# Reshaping a minibinder for a head decoration protein

The target is a head decoration protein from Aquaspirillaceae: MTYKSQQNRIAFAGQISKAGESLARATGEQNVGTTPVVAGRFVALAAAGIKELSAVTDVLAGVVVRSPVQDSYSPDEYLSVGKIGHGDGIWVELEGAAARGDKVHVRAVAQAGKPAGKVLAAEVTDKTVPTDLYIINVAAGLAEIGRL

The starting binder has 93 residues: EYWMMKKTVDGNTYLVALEIATDPDGEPVVNLDIHDEKSGKNVGAYVGKSLEQIIEQMLERAKESPEKRKFVINQLKVLKELLKEIKKELEKQ

The binder lays a four-stranded sheet and its loops across several parts of the target: a loop around Ser17 and Ala19, another from Arg66 to Gln70, and a strand from Asp76 to Ser80. All structures and outcomes here are computed, so experiments might show different effects on binding.

Each step makes one or more swaps in the binder and is compared with the parent sequence, the best design up to that point.

## Step 1: K41V and I86W

Binder loop residue Lys41 hydrogen-bonds to the target's Pro75 backbone, forms a salt bridge with Asp76 and rests on Glu77. Ile86, in binder helix 2, grazes target Met1.

The pair ranks far lower and is dropped. No reliable complex emerges. Valine cannot supply lysine's polar contacts, though the bulky tryptophan may also be responsible.

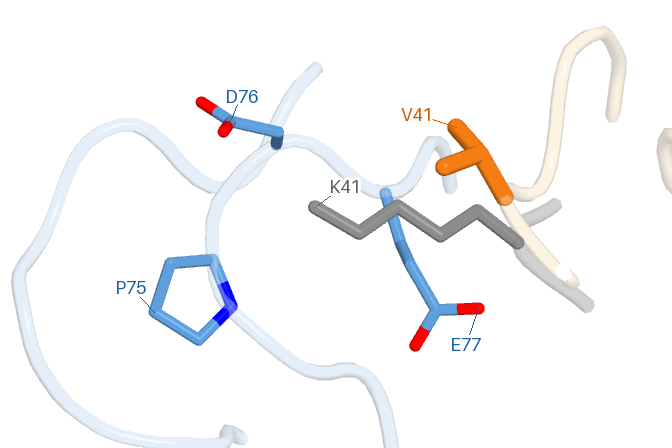
K41V overlaid on the parent's pose, with the old side chain gray, the new one orange, and target Pro75, Asp76 and Glu77 blue. These views use one predicted model apiece and draw its polar contacts as dashes; the discussion ignores those that don't recur across predictions.

## Step 2: Y2V, A21S and V29I

In binder strand 1, Tyr2 shares a backbone hydrogen bond with target Lys4 and touches Pro68 and Val69. The binder's Ala21 (strand 2) has no stable contact, and its Val29 (strand 3) brushes target Ile16 and Ala19.

This design ranks higher and becomes the parent sequence. Val2 keeps only target Pro68, Ser21 stays free, and Ile29 settles against target Ile16 and Ala19. Binder Asn31 also gains a hydrogen bond to the target's Arg66 backbone. Isoleucine's extra carbon may fill a gap, but its share is not isolated.

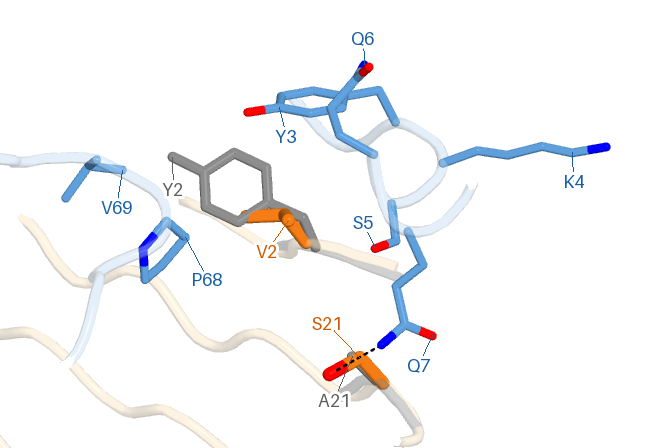
Y2V and A21S, with target Tyr3 to Gln7, Pro68 and Val69.

## Step 3: M4N and A45V

Binder Met4, in strand 1, skims target Val69, while Ala45, in strand 4, sits against target Tyr78 and Leu79.

The swaps are predicted to be strongly deleterious and are discarded. Asn4 finds no partner, Val45 touches target Leu79 and Ser80, and binder Lys41 loses its bond to target Pro75. A branched side chain may crowd these closely spaced strands.

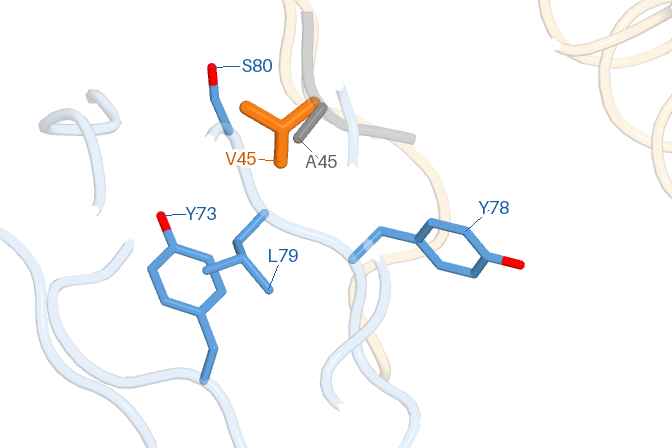
A45V beside target Tyr73, Tyr78, Leu79 and Ser80.

## Step 4: V2F and M4F

In binder strand 1, Val2 rests on target Pro68 and Met4 just reaches target Val69.

The ranking hardly moves, so the parent stays. Phe2 covers both target residues, while Phe4 holds neither. Extra aromatic surface here seems to bring no net benefit.

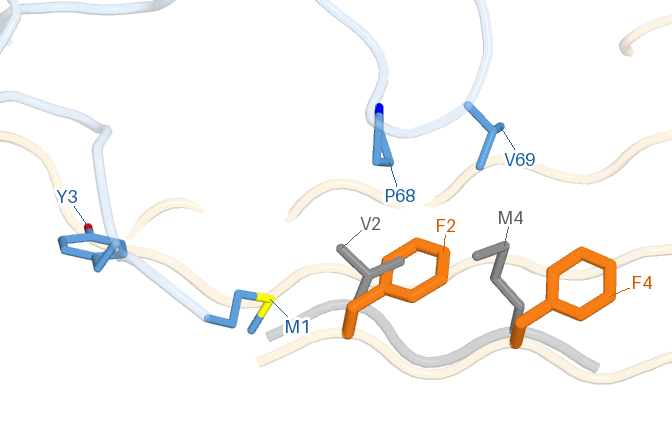
V2F and M4F, with target Met1, Tyr3, Pro68 and Val69.

## Step 5: K41P, V43L and R61Q

Binder Lys41 bonds to the target's Pro75 backbone, and Val43, in strand 4, grazes target Tyr78. From binder helix 1, Arg61 bonds to the target's Gly28 backbone and leans on Tyr78.

The trio ranks far lower and is set aside, with no dependable placement on the target. As in step 1, lysine's contacts may be missed, although proline could also distort the loop and either other swap could contribute.

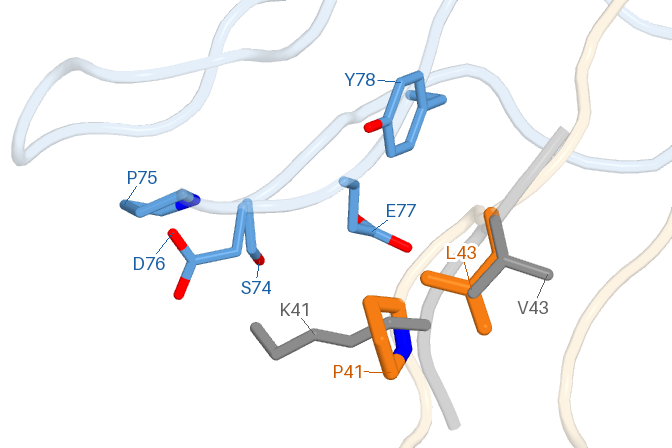
K41P and V43L overlaid on the parent's pose, beside target Ser74 to Tyr78.

## Step 6: N31L

Asn31, in binder strand 3, hydrogen-bonds to the target's Arg66 backbone and touches Pro68.

Leucine is predicted to be neutral and is not adopted. It keeps the Pro68 contact without the hydrogen bond, which suggests that this bond is dispensable.

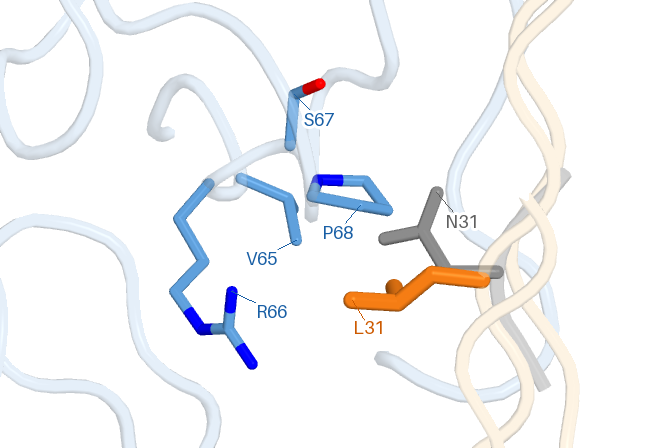
N31L beside target Val65 to Pro68.

## Step 7: G48I and K68M

Binder Gly48, in strand 4, lies just within reach of target Ala24. Binder Lys68, in helix 2, brushes target Tyr78.

A far lower ranking leaves the parent in place. The complex is too uncertain to read, but isoleucine may not fit where glycine has no side chain.

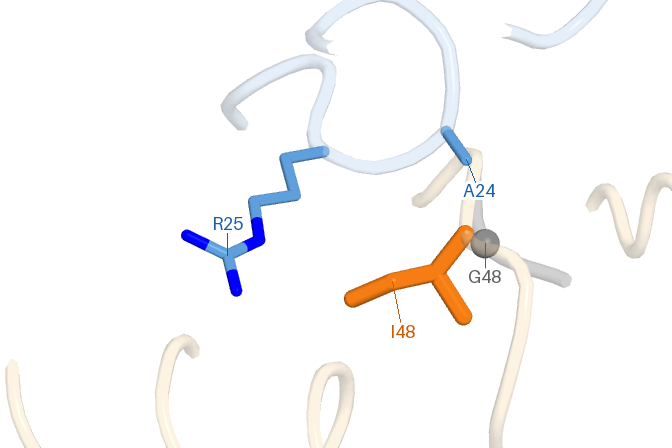
G48I near target Ala24 and Arg25.

## Step 8: E19P, G44L and G48A

Glu19, in binder strand 2, forms a salt bridge with target Arg66 and touches Pro68. The strand 4 glycines, Gly44 and Gly48, skim target Tyr78 and Ala24 respectively.

This combination is predicted to be strongly deleterious and is dropped. No convincing bound arrangement appears. Proline removes a charge and a backbone hydrogen-bond donor, possibly disrupting the sheet, and the other swaps may add crowding.

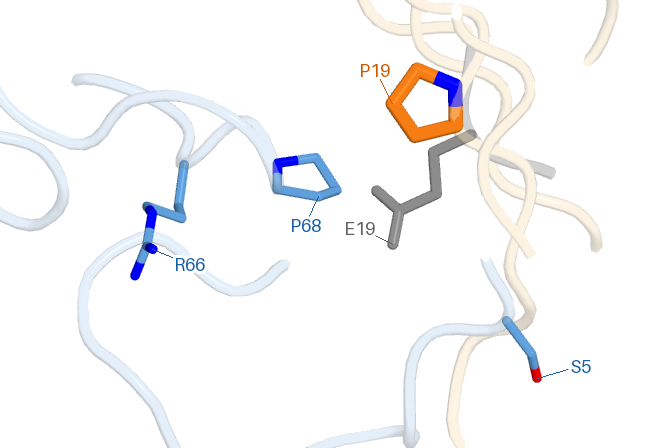
E19P with target Ser5, Arg66 and Pro68.

## Step 9: M4V, T22I and R61K

Binder Met4 grazes target Val69, Thr22 in strand 2 has no lasting contact, and Arg61 spans target Gly28 and Tyr78.

The variant ranks lower and is not kept. Val4 and Ile22 make no stable contacts. Lys61 still touches target Tyr78 but loses the Gly28 backbone bond, perhaps because lysine has less reach.

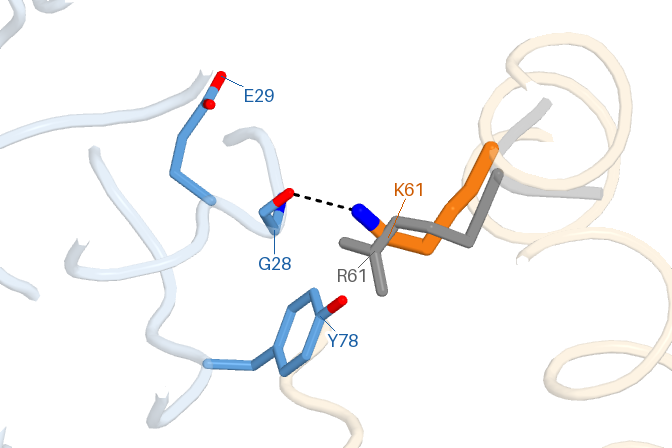
R61K beside target Gly28, Glu29 and Tyr78.

## Step 10: N31E

Binder Asn31, which contacts the target's Arg66 backbone and Pro68, now becomes acidic.

The predicted effect is neutral, and the parent stands. Glu31 touches target Ser67 instead, with no salt bridge to Arg66. This position appears to accept quite different chemistries.

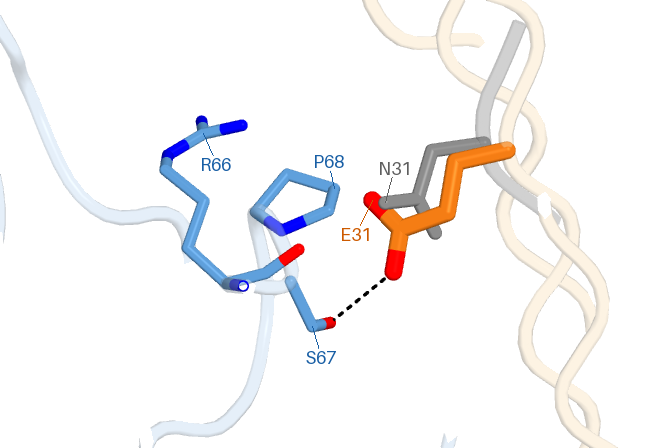
N31E beside target Arg66, Ser67 and Pro68.

## Step 11: P24N

Pro24, in the loop after binder strand 2, rests against target Ser17.

The swap is predicted to be beneficial and is carried forward. Asn24 keeps that contact and adds a backbone-to-backbone hydrogen bond with Ser17. Proline lacks an amide hydrogen and restricts the chain, so the gain may owe more to freeing the backbone than to asparagine's side chain.

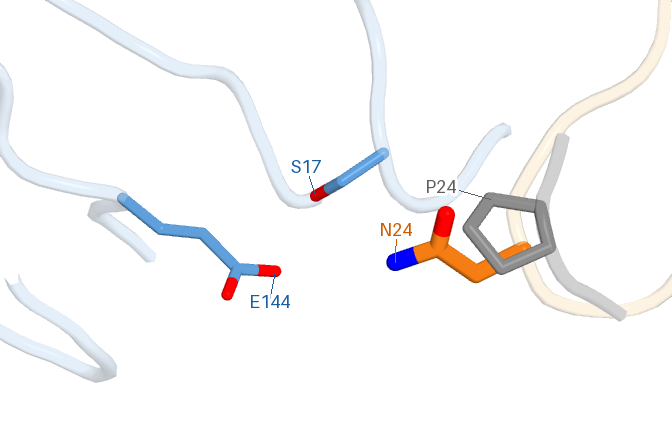
P24N with target Ser17 and Glu144.

## Step 12: D33N and A45V

Asp33, in binder strand 3, hydrogen-bonds to target Ser67 and touches Val69. Binder Ala45 lies against target Tyr78 and Leu79.

Together they rank far lower and are discarded. Asn33 preserves its contacts, but Val45 again shifts to target Leu79 and Ser80, and binder Asn42 loses a hydrogen bond and packing with target Tyr78. Valine is the likelier cause, though it is never tested alone.

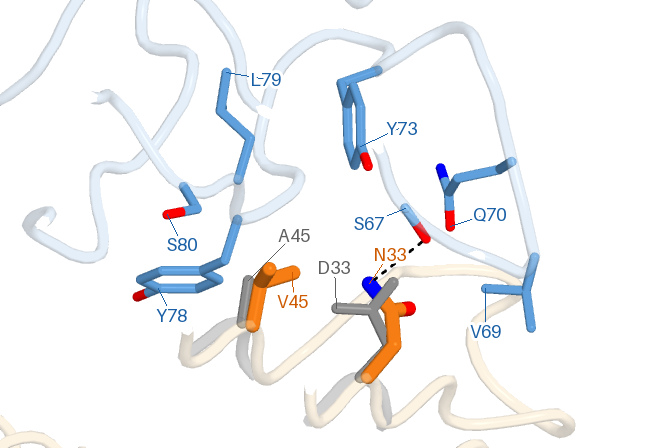
A45V and D33N, with target Ser67, Val69 and Tyr78 to Ser80.

## Step 13: E1R, D23F and K49I

Binder Glu1 touches target Tyr3. The binder's Asp23, ending strand 2, and Lys49, in the loop after strand 4, both hydrogen-bond to the target's Ala19 backbone.

The prediction is strongly deleterious, so the parent remains. Arg1 loses contact, Phe23 moves to target Gln6, Phe12 and Gln15, and Ile49 meets target Ala24. Both Ala19 bonds and the Ser17 backbone bond vanish, which plausibly loosens the hold on this target loop.

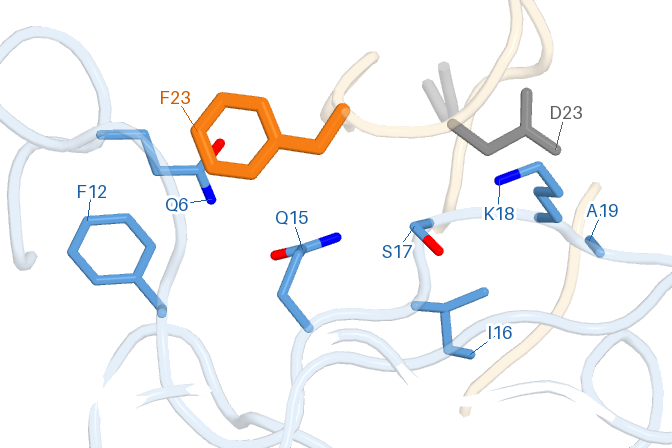
D23F with target Gln6, Phe12 and Gln15 to Ala19.

## Step 14: D33Q and F71M

Binder Asp33 bonds to target Ser67 and touches Val69, while Phe71, in helix 2, has no consistent target contact.

The result ranks higher and takes over as parent. Gln33 lies against target Ser67 and Val69 without the hydrogen bond, and Met71 reaches target Tyr78. Flexible methionine may cover that ring better, and glutamine may be easier to bury than a charge; the effects cannot be separated.

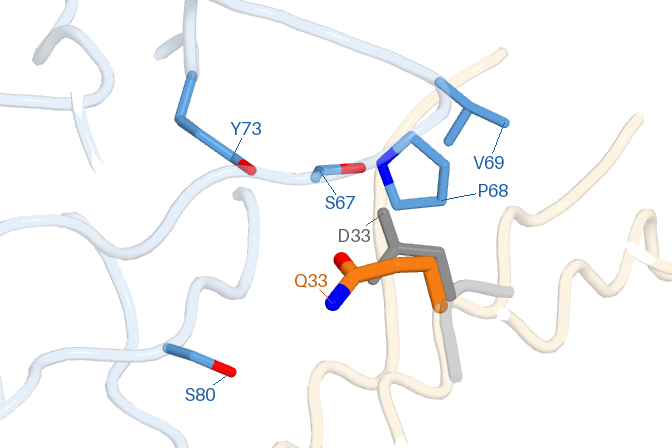
D33Q among target Ser67, Pro68, Val69, Tyr73 and Ser80.

## Step 15: V2L and K49S

Binder Val2 touches target Pro68. Binder Lys49 bonds to the target's Ala19 backbone and also contacts Ala24.

These swaps are predicted to be beneficial, and both are kept. Leu2 stays on target Pro68. Binder Ser49 and Val47 now make backbone hydrogen bonds with target Ala24 and Ala26 respectively. A smaller residue at 49 may let the chains pair up, although leucine could also help, as binder Met4 and Ala17 gain contact with target Val69.

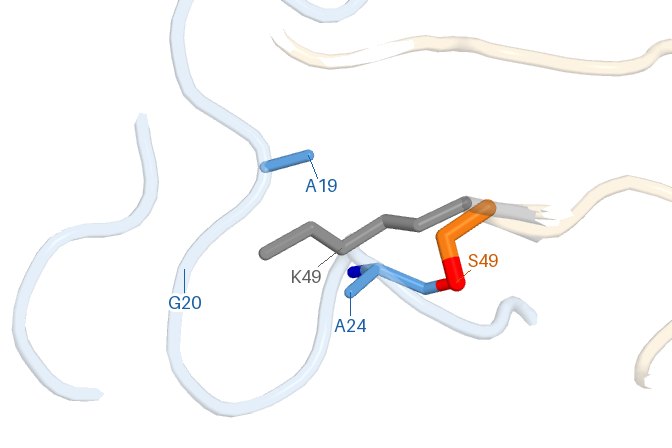
K49S beside target Ala19, Gly20 and Ala24.

## Step 16: D23E and D25N

Binder Asp23 touches target Ser17 and Lys18 and bonds to the Ala19 backbone. Asp25, in the adjoining binder loop, grazes target Lys18.

The pair ranks far lower and is dropped. Glu23 touches only target Ile16, Asn25 makes faint contacts, and the backbone bond to target Ala26 disappears. Since glutamate keeps the charge, length may be what matters at position 23.

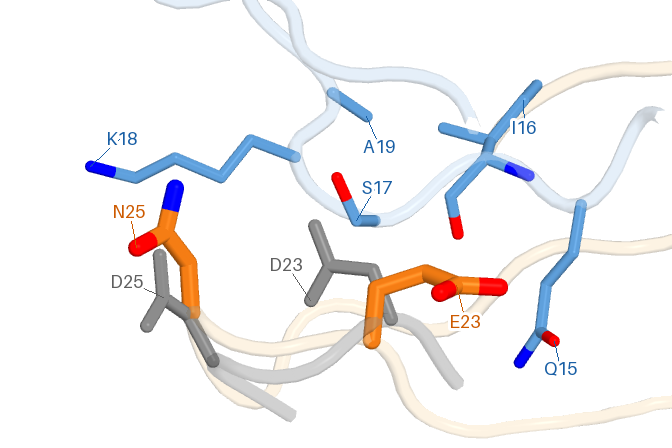
D23E and D25N along target Gln15 to Ala19.

## Step 17: E19D

Binder Glu19 pairs with the charge of target Arg66 and rests on Pro68.

Aspartate ranks lower, so glutamate stays. Asp19 keeps the Pro68 contact but loses the salt bridge, probably because it is one carbon shorter. The more distant backbone bond to target Ala26 goes too.

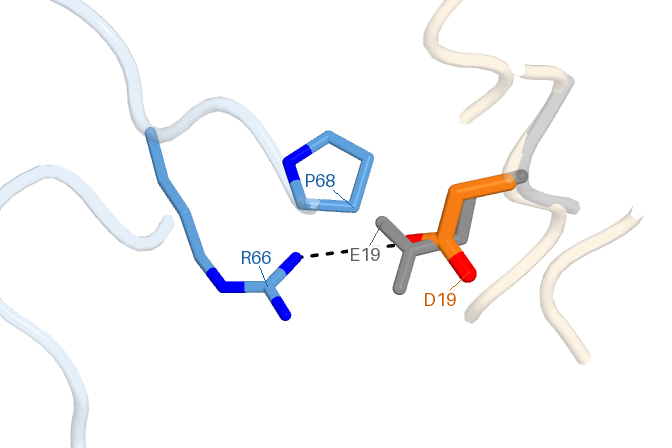
E19D beside target Arg66 and Pro68.

## Step 18: L2F and D23Q

Binder Leu2 sits on target Pro68, and binder Asp23 holds the target loop from Ser17 to Ala19.

The change is predicted to be deleterious and is not retained. Phe2 gains a backbone bond with target Lys4, while Gln23 turns to target Arg9. Binder Asp25 forms new backbone bonds to target Ser17 and Ala19, but binder Asn24 and Val47 lose theirs. With such mixed changes, the contacts alone do not explain the drop.

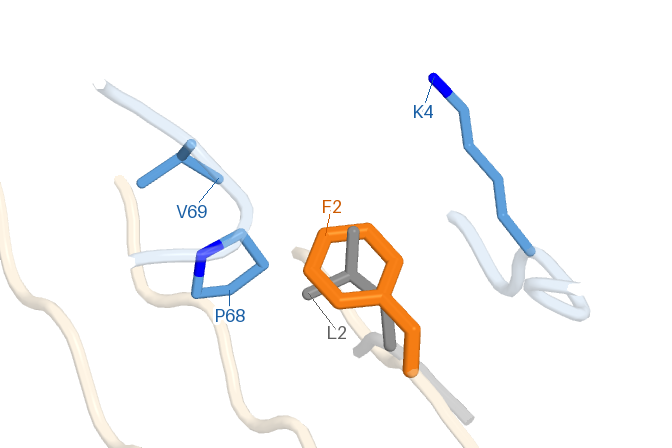
L2F with target Lys4, Pro68 and Val69.

## What this target wants

The best design comes from step 15 and ranks far higher than the start, with a confidently predicted interface. It carries Y2L, A21S, P24N, V29I, D33Q, K49S and F71M.

Its sequence is: ELWMMKKTVDGNTYLVALEISTDNDGEPIVNLQIHDEKSGKNVGAYVGSSLEQIIEQMLERAKESPEKRKMVINQLKVLKELLKEIKKELEKQ

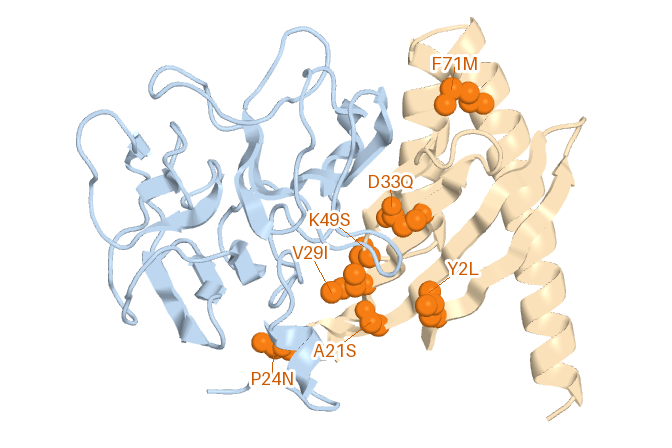
The final complex, with the target pale blue, the binder pale orange and the changed side chains as orange spheres.

The predictions favor backbone pairing: binder positions 24, 42, 47 and 49 bond to target Ser17, Tyr78, Ala26 and Ala24 respectively. Asparagine outranks proline at 24, and a small serine at 49 accompanies the added pairing.

Among the binder's polar side chains, they favor the right reach: Glu19 for target Arg66, the shorter Asp23 for the target's Ala19 backbone, and Lys41 for target Pro75 and Asp76. Medium-sized hydrophobic residues complete the fit, with Leu2 on target Pro68, Ile29 on target Ile16, and Met71 joining Arg61 on target Tyr78. Binder position 31 is tolerant.

Designs rank lower when they shorten the binder's Glu19, replace its Asp23, Lys41 or Arg61, or enlarge its Gly44, Ala45 or Gly48. Only positions 19, 24 and 31 are tested alone, so the other preferences remain inferences from combined swaps.